# Antibody mutations against a YlbF family regulator

The target is a YlbF family regulator from Bacillota, and its residues carry no prefix: MKQLNHSLDYAKKINDYLLNLEVIKEYQKYEKIIHQDNKIIELEAKIKAYQKKIVNQKANQDENVVETIEEYQKIKNDFENHPIVVNYLYLKEEVDEILQSITSYINGQLLK

The starting antibody Fv has heavy (H:) and light (L:) chains, each numbered sequentially: VH: EVTLKESGPALVKPTQTLTLTCTFSGFSLSRRGIGVGWIRQPPGKALEWLANIWSTDNKYYNPSLKNRLTISKDTSKNQVVLTMTNMDPVDTATYYCARGIYKGFDVWGQGTMVTVSS VL: DIQMTQSPSSLSASVGDRVTITCLASEDISLRLAWYQQKPGKAPKLLIYAAFNLKSGVPSRFSGSGSGTDYTLTISSLQPEDFATYYCQQYYTNLLTFGGGTKVEIK

The two are predicted to dock like this:
């Protein structure tokens, strides 16, 4: 109980440091934006609608499925390359690298 | 340290094609979310965005100049190349390359002046 | 295509003045707005990104505000080195656009 409480105090200090990093603050902003932005939400809805249409067209052997797949790929490309999505993924990789370096250091010390 | 430097001709004749090279160091175009853009500025006038290329090889052009511009990259040389066809005296400007990330254009080259005249 | 309308196009001010520059986007850009400072004969320099965030090394007298379509750059107490041209730029879409610029001149 006491040892766990002391360990949590140090974990809180690490968390407080991380939350003040510019890259972490920007990641948190993008995490909210990507879920709330009307343009991103619209693109995601279109992607889902095209996926459903393609599944139905394949099941019915609809020869228009090729054209539908091409349209889907354009919309998917627009989503994946939208600056909000691209910047979110960039920031996520930066954050993941920071967290992985901390974890790798701790694990490396424990295994020695 | 991130740096970018523009190179190309200082003088171009009307109708010729301009080729500009941006050579950069301190980063690579290997990660999604990193790109290089070109911006120009005629003397005494505003900045005008020309083109961007991203690490994924996605390319975007100013719609008003789209038919005249081509952007490409050579990742192994840390270079981005812009070509602009059918140059005219109104295209006389300083041409900049800059790195784009989640902060807009966070690092710029010094710029290179290109004069278009007979 | 997102158009950026910047005002005023120029202003004259004295050292110590509070200066305000506005930038209007033709549609909501979700705070994806940068401000640049450019001195004569020099490349632009990033001051502010994401509408509010000062780039490292930028003096705290610079601040950004706004949301949606309406954005403002404020210099709380103008210094001699702040006489320059300022540009806003949206990076919400892949077709990037700059404002027309605001030249800040000494009175």
């Amino acid at each position: 109980m006491k040892q766990l409480n002391h360990s949590l105090d140090y974990a809180k200090k690490i968390n407080d440091y991380l939350l003040n990093l510019e890259v972490i603050k920007e990641y948190q902003k993008y995490e909210k934006i990507i879920h709330q932005d009307n343009k991103i939400i619209e693109l995601e809805a279109k992607i889902k609608a095209y996926q459903k249409k393609i599944v139905n067209q394949k099941a019915n052997q609809d020869e228009n499925v090729v054209e539908t797949i091409e349209e889907y790929q354009k919309i998917k490309n627009d989503f994946e390359n939208h600056p909000i999505v691209v910047n979110y993924l960039y920031l996520k990789e930066e954050v993941d690298e920071i967290l992985q370096s901390i974890t790798s250091y701790i694990n490396g010390q424990l295994l020695k | 340290e991130v740096t970018l430097k523009e190179s190309g001709p200082a003088l171009v004749k009307p109708t010729q094609t301009l080729t500009l090279t941006c050579t950069f160091s301190g980063f690579s175009l290997s990660r999604r979310g990193i790109g290089v853009g070109w911006i120009r500025q005629p003397p005494g006038k505003a900045l005008e965005w020309l083109a961007n290329i991203w690490s994924t090889d996605n390319k975007y052009y100013n719609p008003s100049l789209k038919n005249r511009l081509t952007i490409s990259k050579d990742t192994s040389k840390n270079q981005v190349v812009l070509t602009m066809t059918n140059m005219d005296p109104v295209d006389t400007a300083t041409y900049y390359c800059a790195r784009g990330i989640y902060k807009g254009f966070d690092v710029w080259g010094q710029g290179t002046m290109v004069t278009v005249s007979s | 295509d997102i158009q950026m309308t910047q005002s005023p196009s120029s202003l004259s001010a004295s050292v110590g003045d509070r200066v305000t520059i506005t930038c209007l986007a033709s549609e909501d850009i979700s705070l994806r707005l940068a401000w640049y400072q450019q001195k004569p004969g020099k490349a632009p320099k990033l001051l502010i990104y994401a509408a509010f965030n000062l780039k490292s090394g930028v003096p705290s007298r610079f601040s950004g505000s706004g949301s949606g379509t309406d954005y403002t750059l404020t210099i709380s107490s103008l210094q001699p080195e702040d006489f320059a041209t300022y540009y806003c730029q949206q990076y919400y879409t892949n077709l990037l656009t700059f404002g027309g610029g605001t030249k800040v001149e000494i009175k």

All structures and binding changes here are computed predictions, and none has been checked by measurement.

## Trial 1: L:Y92M

Q: What happens when methionine replaces this CDR-L3 tyrosine?

A: L:Y92M is predicted to impair binding, so tyrosine stays. L:Y92 hydrogen-bonds to D37 and lies against D37, K39, H82 and I84. Methionine cannot be placed reliably, but it lacks both the ring and the hydroxyl, which probably explains the loss.

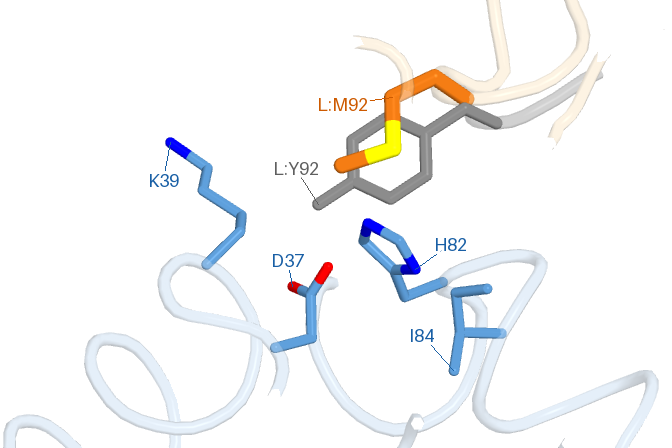
L:Y92M is laid onto the earlier design's pose near D37, K39, H82 and I84, with the old side chain gray, the new one orange and target residues blue. In every panel, a dashed line is a polar contact in that particular model; a bond that most other predictions lack is treated as absent in the text.

## Trial 2: L:N53K

Q: How does lysine compare with asparagine in CDR-L2?

A: L:N53K is inferior by the score and is dropped. Asparagine's neutral amide hydrogen-bonds to both acidic E26 and basic K29. Lysine's position is uncertain, but a charge that suits E26 could repel K29.

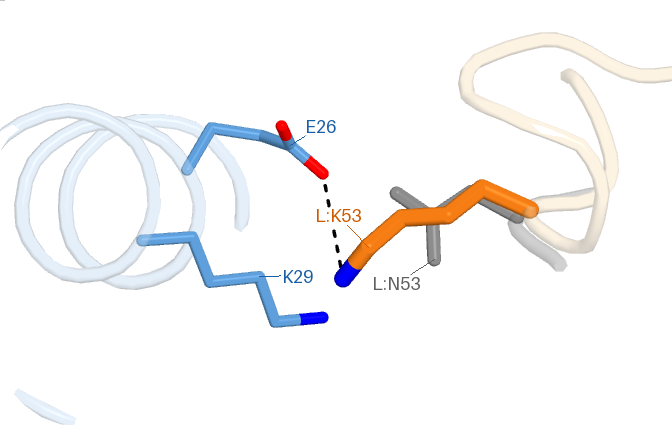
L:N53K is shown with E26 and K29.

## Trial 3: H:R31D

Q: What does reversing a charge in CDR-H1 do?

A: The H:R31D variant is predicted to bind more weakly, and arginine remains. H:R31 rests against Y90 and forms salt bridges with E93, E94 and E97. The variant has no dependable structure, though aspartate would presumably be repelled by this acidic patch.

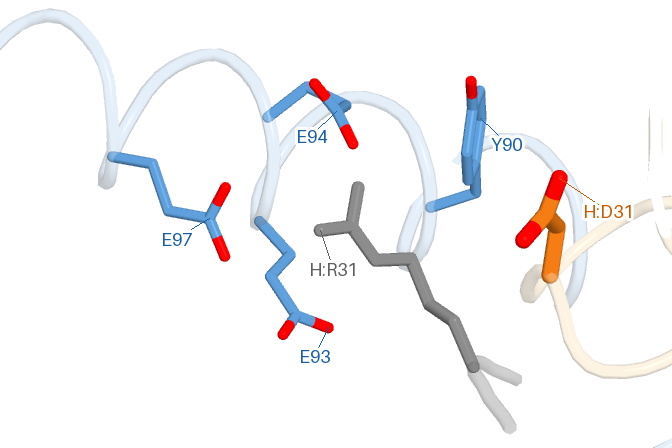
H:R31D appears with Y90, E93, E94 and E97.

## Trial 4: L:R32W

Q: How does a large aromatic side chain fare in CDR-L1?

A: L:R32W leaves predicted binding about the same and is not kept. Arginine touches Y30 and hydrogen-bonds to it, whereas tryptophan lies against Y30, I33 and I84. Nearby, H:Y102 gains contact with Y30, including a hydrogen bond from its own backbone, and E26 switches its hydrogen bond from L:N53 to L:Y49. The gains and losses may cancel.

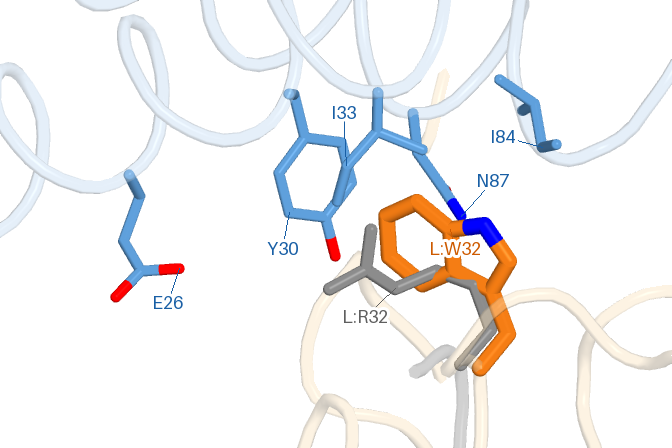
L:R32W is drawn with E26, Y30, I33, I84 and N87.

## Trial 5: H:K103S and L:N94G

Q: What follows from shortening side chains in CDR-H3 and CDR-L3?

A: Together, H:K103S and L:N94G are computed to be unfavorable, and neither is retained. H:K103 forms a salt bridge with E22, while L:N94 touches P83 and hydrogen-bonds to the backbone of N81. Serine and glycine probably give up these interactions, but their placement is unclear and neither mutation can be blamed alone.

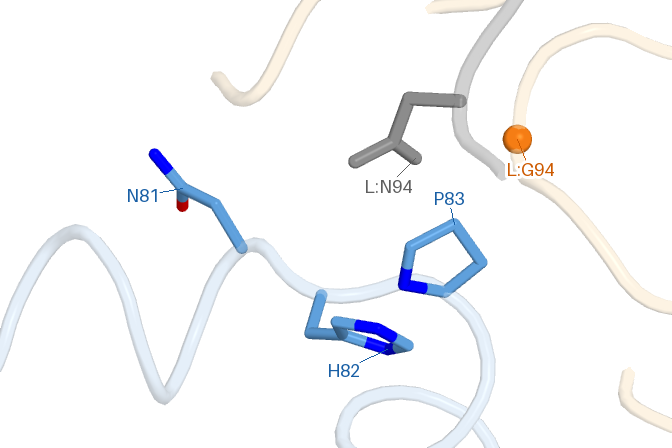
L:N94G is shown with N81, H82 and P83.

## Trial 6: L:S30R

Q: What if a small CDR-L1 serine becomes arginine?

A: L:S30R is predicted to impair binding and is set aside. Serine hydrogen-bonds to D37. Arginine could in principle pair with that acid, but the prediction gives it no settled position. It may be too long for a site that a short hydroxyl group already reaches.

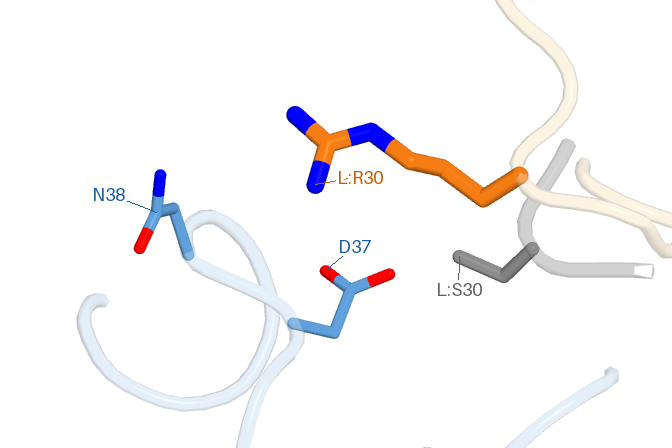
L:S30R appears with D37 and N38.

## Trial 7: H:N58H

Q: How does histidine compare with asparagine in CDR-H2?

A: H:N58H is about level by the score, so the starting design stands. Histidine preserves the hydrogen bond to N81 and adds some packing against it. Either polar side chain seems adequate.

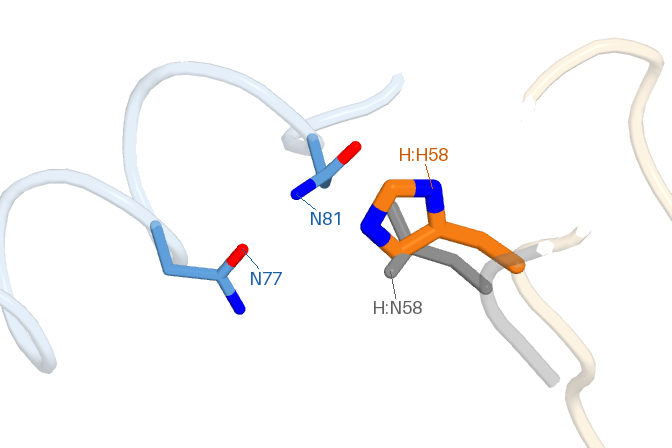
H:N58H is drawn with N77 and N81.

## Trial 8: L:R32M

Q: What does methionine do in place of the CDR-L1 arginine?

A: The L:R32M variant is predicted to bind far more tightly and becomes the best design so far. Methionine gives up the hydrogen bond to Y30 but keeps touching it, and also reaches P83 and I84. This largely nonpolar patch appears to prefer a hydrophobic partner. Since tryptophan brings no gain, size and shape probably matter too.

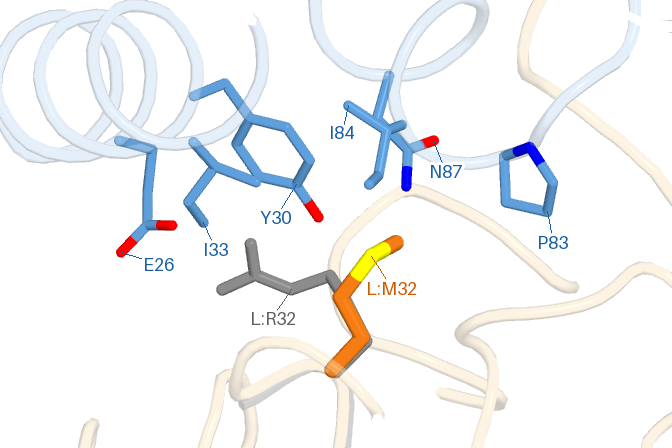
L:R32M is shown with target residues including Y30, I33, P83 and I84.

## Trial 9: H:R32L

Q: What happens when a CDR-H1 arginine becomes leucine?

A: H:R32L is computed to be roughly neutral and is not adopted. A hydrogen bond to the backbone of E80 gives way to nonpolar contact with target L89, while neighboring H:R31 loses its packing against Y90 and E94. The exchange looks about even.

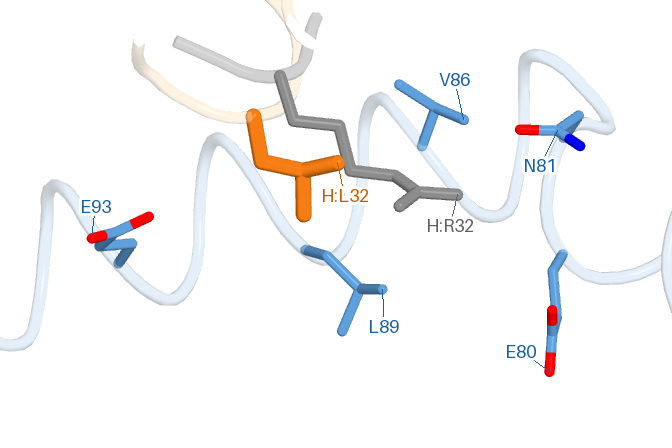
H:R32L appears with target residues E80, N81, V86, L89 and E93.

## Trial 10: H:Y102W

Q: How does a larger ring fare in CDR-H3?

A: Predicted binding hardly changes with H:Y102W, so tyrosine stays. Both rings lie against E26, N87, Y90 and L91 of the target. Tryptophan also reaches E22, but L:Y49 loses contact with E26. The site seems to accept either aromatic residue.

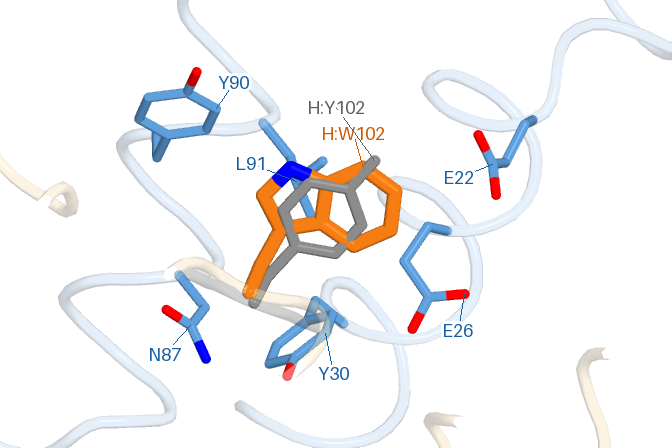
H:Y102W is drawn with E22, E26, Y30, N87, Y90 and L91.

## Trial 11: H:R31F and H:Y102R

Q: What if a basic position turns aromatic and an aromatic one turns basic?

A: The combination of H:R31F and H:Y102R is far inferior by the score and is discarded. Neither new residue is modelled with confidence. Phenylalanine cannot replace the salt bridges to E93, E94 and E97, and arginine may poorly match the surface around Y90 and L91. Their separate costs are unknown.

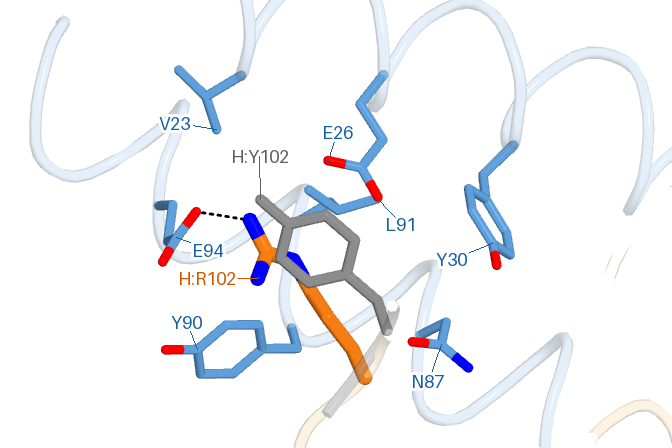
H:Y102R is shown with target residues including E26, N87, Y90 and L91.

## Trial 12: H:Y102T

Q: What does a small polar residue do at this CDR-H3 position?

A: H:Y102T is computed to be unfavorable and is not kept. Threonine still touches N87 and Y90 but no longer reaches E26 or L91. H:R31 also loses its salt bridge and packing with E94, and L:Y49 its contact with E26. K39 gains a salt bridge from L:E27 and contact with L:Y92, apparently too little to make up for the ring.

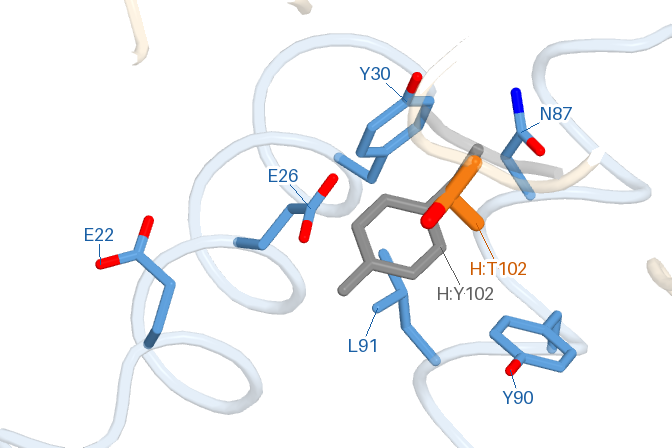
H:Y102T appears with E22, E26, Y30, N87, Y90 and L91.

## Trial 13: L:Y49N and L:N94D

Q: How do a framework mutation and a CDR-L3 mutation act together?

A: With L:Y49N and L:N94D, the design is predicted to bind far more weakly, so both are dropped. L:Y49 hydrogen-bonds to E22 and touches E26, while L:N94 meets P83 and the N81 backbone. The new arrangement is uncertain. Asparagine may be too short to stand in for tyrosine, and aspartate lacks the amide's hydrogen-bond donor, but the trial does not separate these effects.

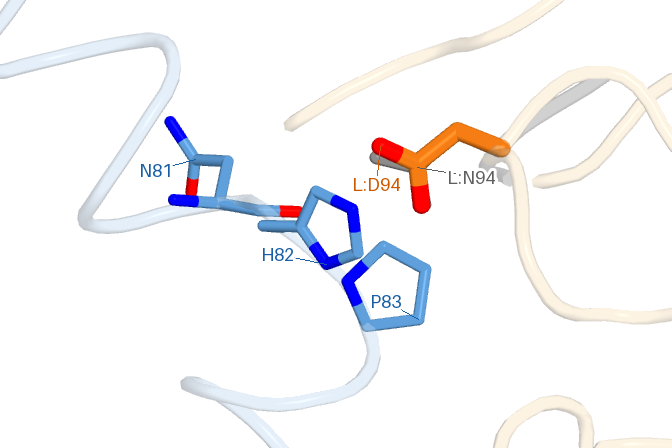
L:N94D is laid onto the earlier design's pose near N81, H82 and P83.

## Trial 14: L:F52Y

Q: What does adding a hydroxyl to a CDR-L2 ring do?

A: L:F52Y makes essentially no difference by the score and is passed over. Neither ring maintains contact with the target, which fits that result.

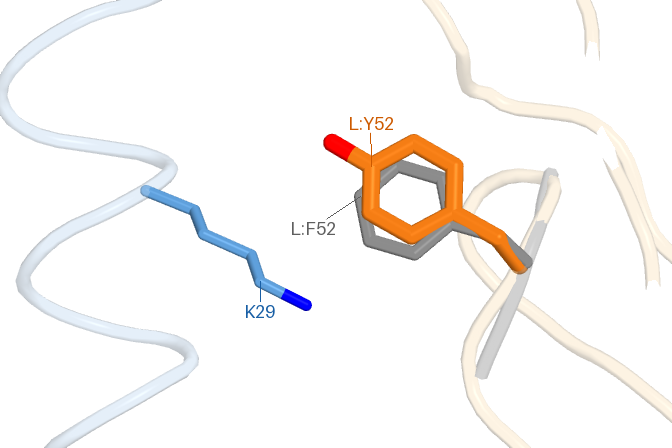
L:F52Y is drawn with K29.

## Trial 15: H:Y102K

Q: How does lysine compare with the CDR-H3 tyrosine?

A: H:Y102K is predicted to impair binding greatly, and tyrosine remains. The mutation removes the ring that meets E26, N87, Y90 and L91, and lysine finds no reliable placement. Given the tryptophan and threonine results, the site probably needs a broad aromatic surface, and partly burying a charge may add a further cost.

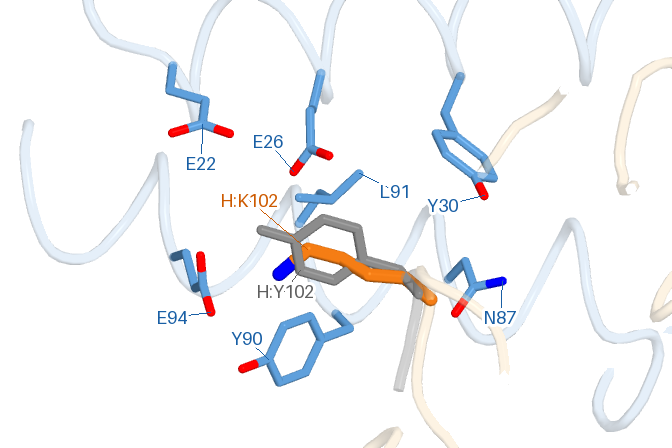
H:Y102K is shown with target residues including E26, N87, Y90 and L91.

## Trial 16: H:R31K

Q: Does it matter which basic residue occupies this CDR-H1 position?

A: H:R31K is computed to be about neutral, leaving the best design so far unchanged. Lysine loses the interaction with E93 but keeps contact with Y90 and salt bridges to E94 and E97. Alongside the aspartate result, this suggests that positive charge matters more than the exact side chain.

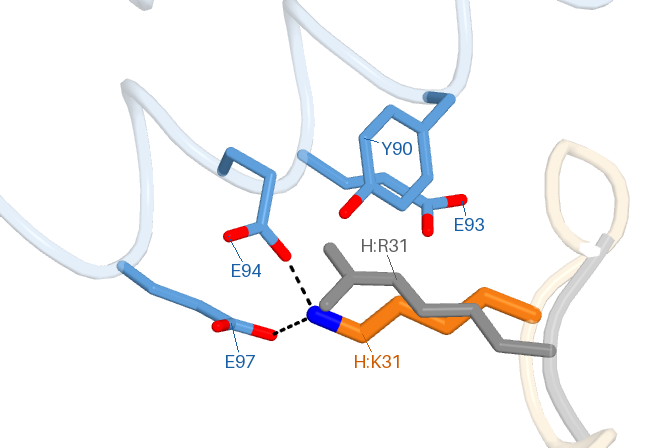
H:R31K appears with Y90, E93, E94 and E97.

## Trial 17: H:G100I and L:M32L

Q: What do branched hydrophobic residues do in CDR-H3 and CDR-L1?

A: The variant with H:G100I and L:M32L is superior by the score and becomes the best design so far. Neither H:G100 nor H:I100 makes lasting contact with the target, and L:L32 keeps Y30 while losing P83 and I84. Elsewhere, H:R31 gains a hydrogen bond to the Y90 backbone, H:Y102 touches and hydrogen-bonds to E22, and L:Y49 loses contact with E26. The mutated residues' own contacts do not explain the gain, and neither can take sole credit.

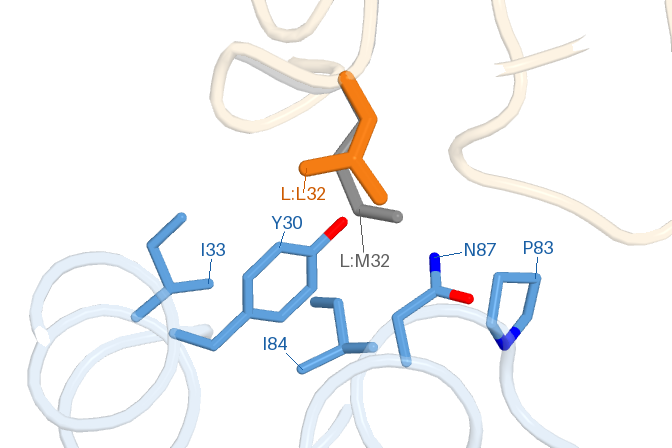
L:M32L is drawn with Y30, I33, P83, I84 and N87.

## Trial 18: L:F52D

Q: What happens when an acid replaces the CDR-L2 phenylalanine?

A: L:F52D is predicted to improve binding and is carried forward. Where phenylalanine has no consistent partner, aspartate forms a salt bridge with K29. L:L31 and L:L32 also gain contact with I33, H:Y102 leaves E22 to hydrogen-bond with E26, and L:Y49 loses packing against E22. Since tyrosine changes little here, charge pairing is the likely benefit.

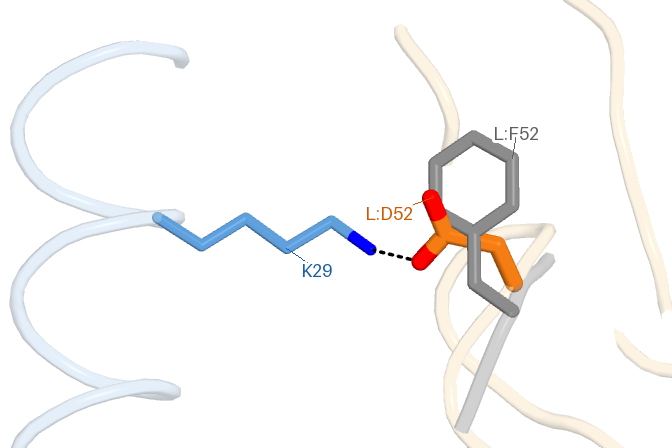
L:F52D is shown with K29.

## The design with H:G100I, L:R32L and L:F52D

The overall best design has a confidently modelled interface and is predicted to bind far more tightly than the start: VH: EVTLKESGPALVKPTQTLTLTCTFSGFSLSRRGIGVGWIRQPPGKALEWLANIWSTDNKYYNPSLKNRLTISKDTSKNQVVLTMTNMDPVDTATYYCARIIYKGFDVWGQGTMVTVSS VL: DIQMTQSPSSLSASVGDRVTITCLASEDISLLLAWYQQKPGKAPKLLIYAADNLKSGVPSRFSGSGSGTDYTLTISSLQPEDFATYYCQQYYTNLLTFGGGTKVEIK

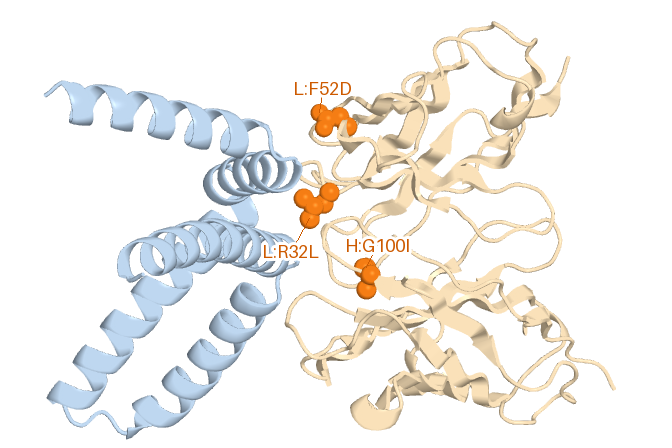
The whole final complex shows the target in pale blue and the binder in pale orange, with side chains that differ from the start as orange spheres.

## What this target wants from a binder

The predictions favor a medium-sized hydrophobic residue at L:32, facing Y30, I33, P83 and I84. Methionine gives a large predicted gain alone, while leucine is supported only together with H:G100I. At H:102, they favor tyrosine or tryptophan against E26, N87, Y90 and L91.

Complementary charges surround this packing: arginine or lysine at H:31 for the acidic patch around E94, and aspartate at L:52 for K29. The predictions also favor keeping L:S30 and L:Y92 beside D37, and neutral L:N53 beside K29. L:Y49, L:N94 and H:K103 seem worth retaining, though that evidence comes only from paired mutations.

By the same predictions, the choices to avoid are an acid at H:31, a small or basic residue at H:102, long basic side chains at L:30 or L:53, and loss of the tyrosine at L:92.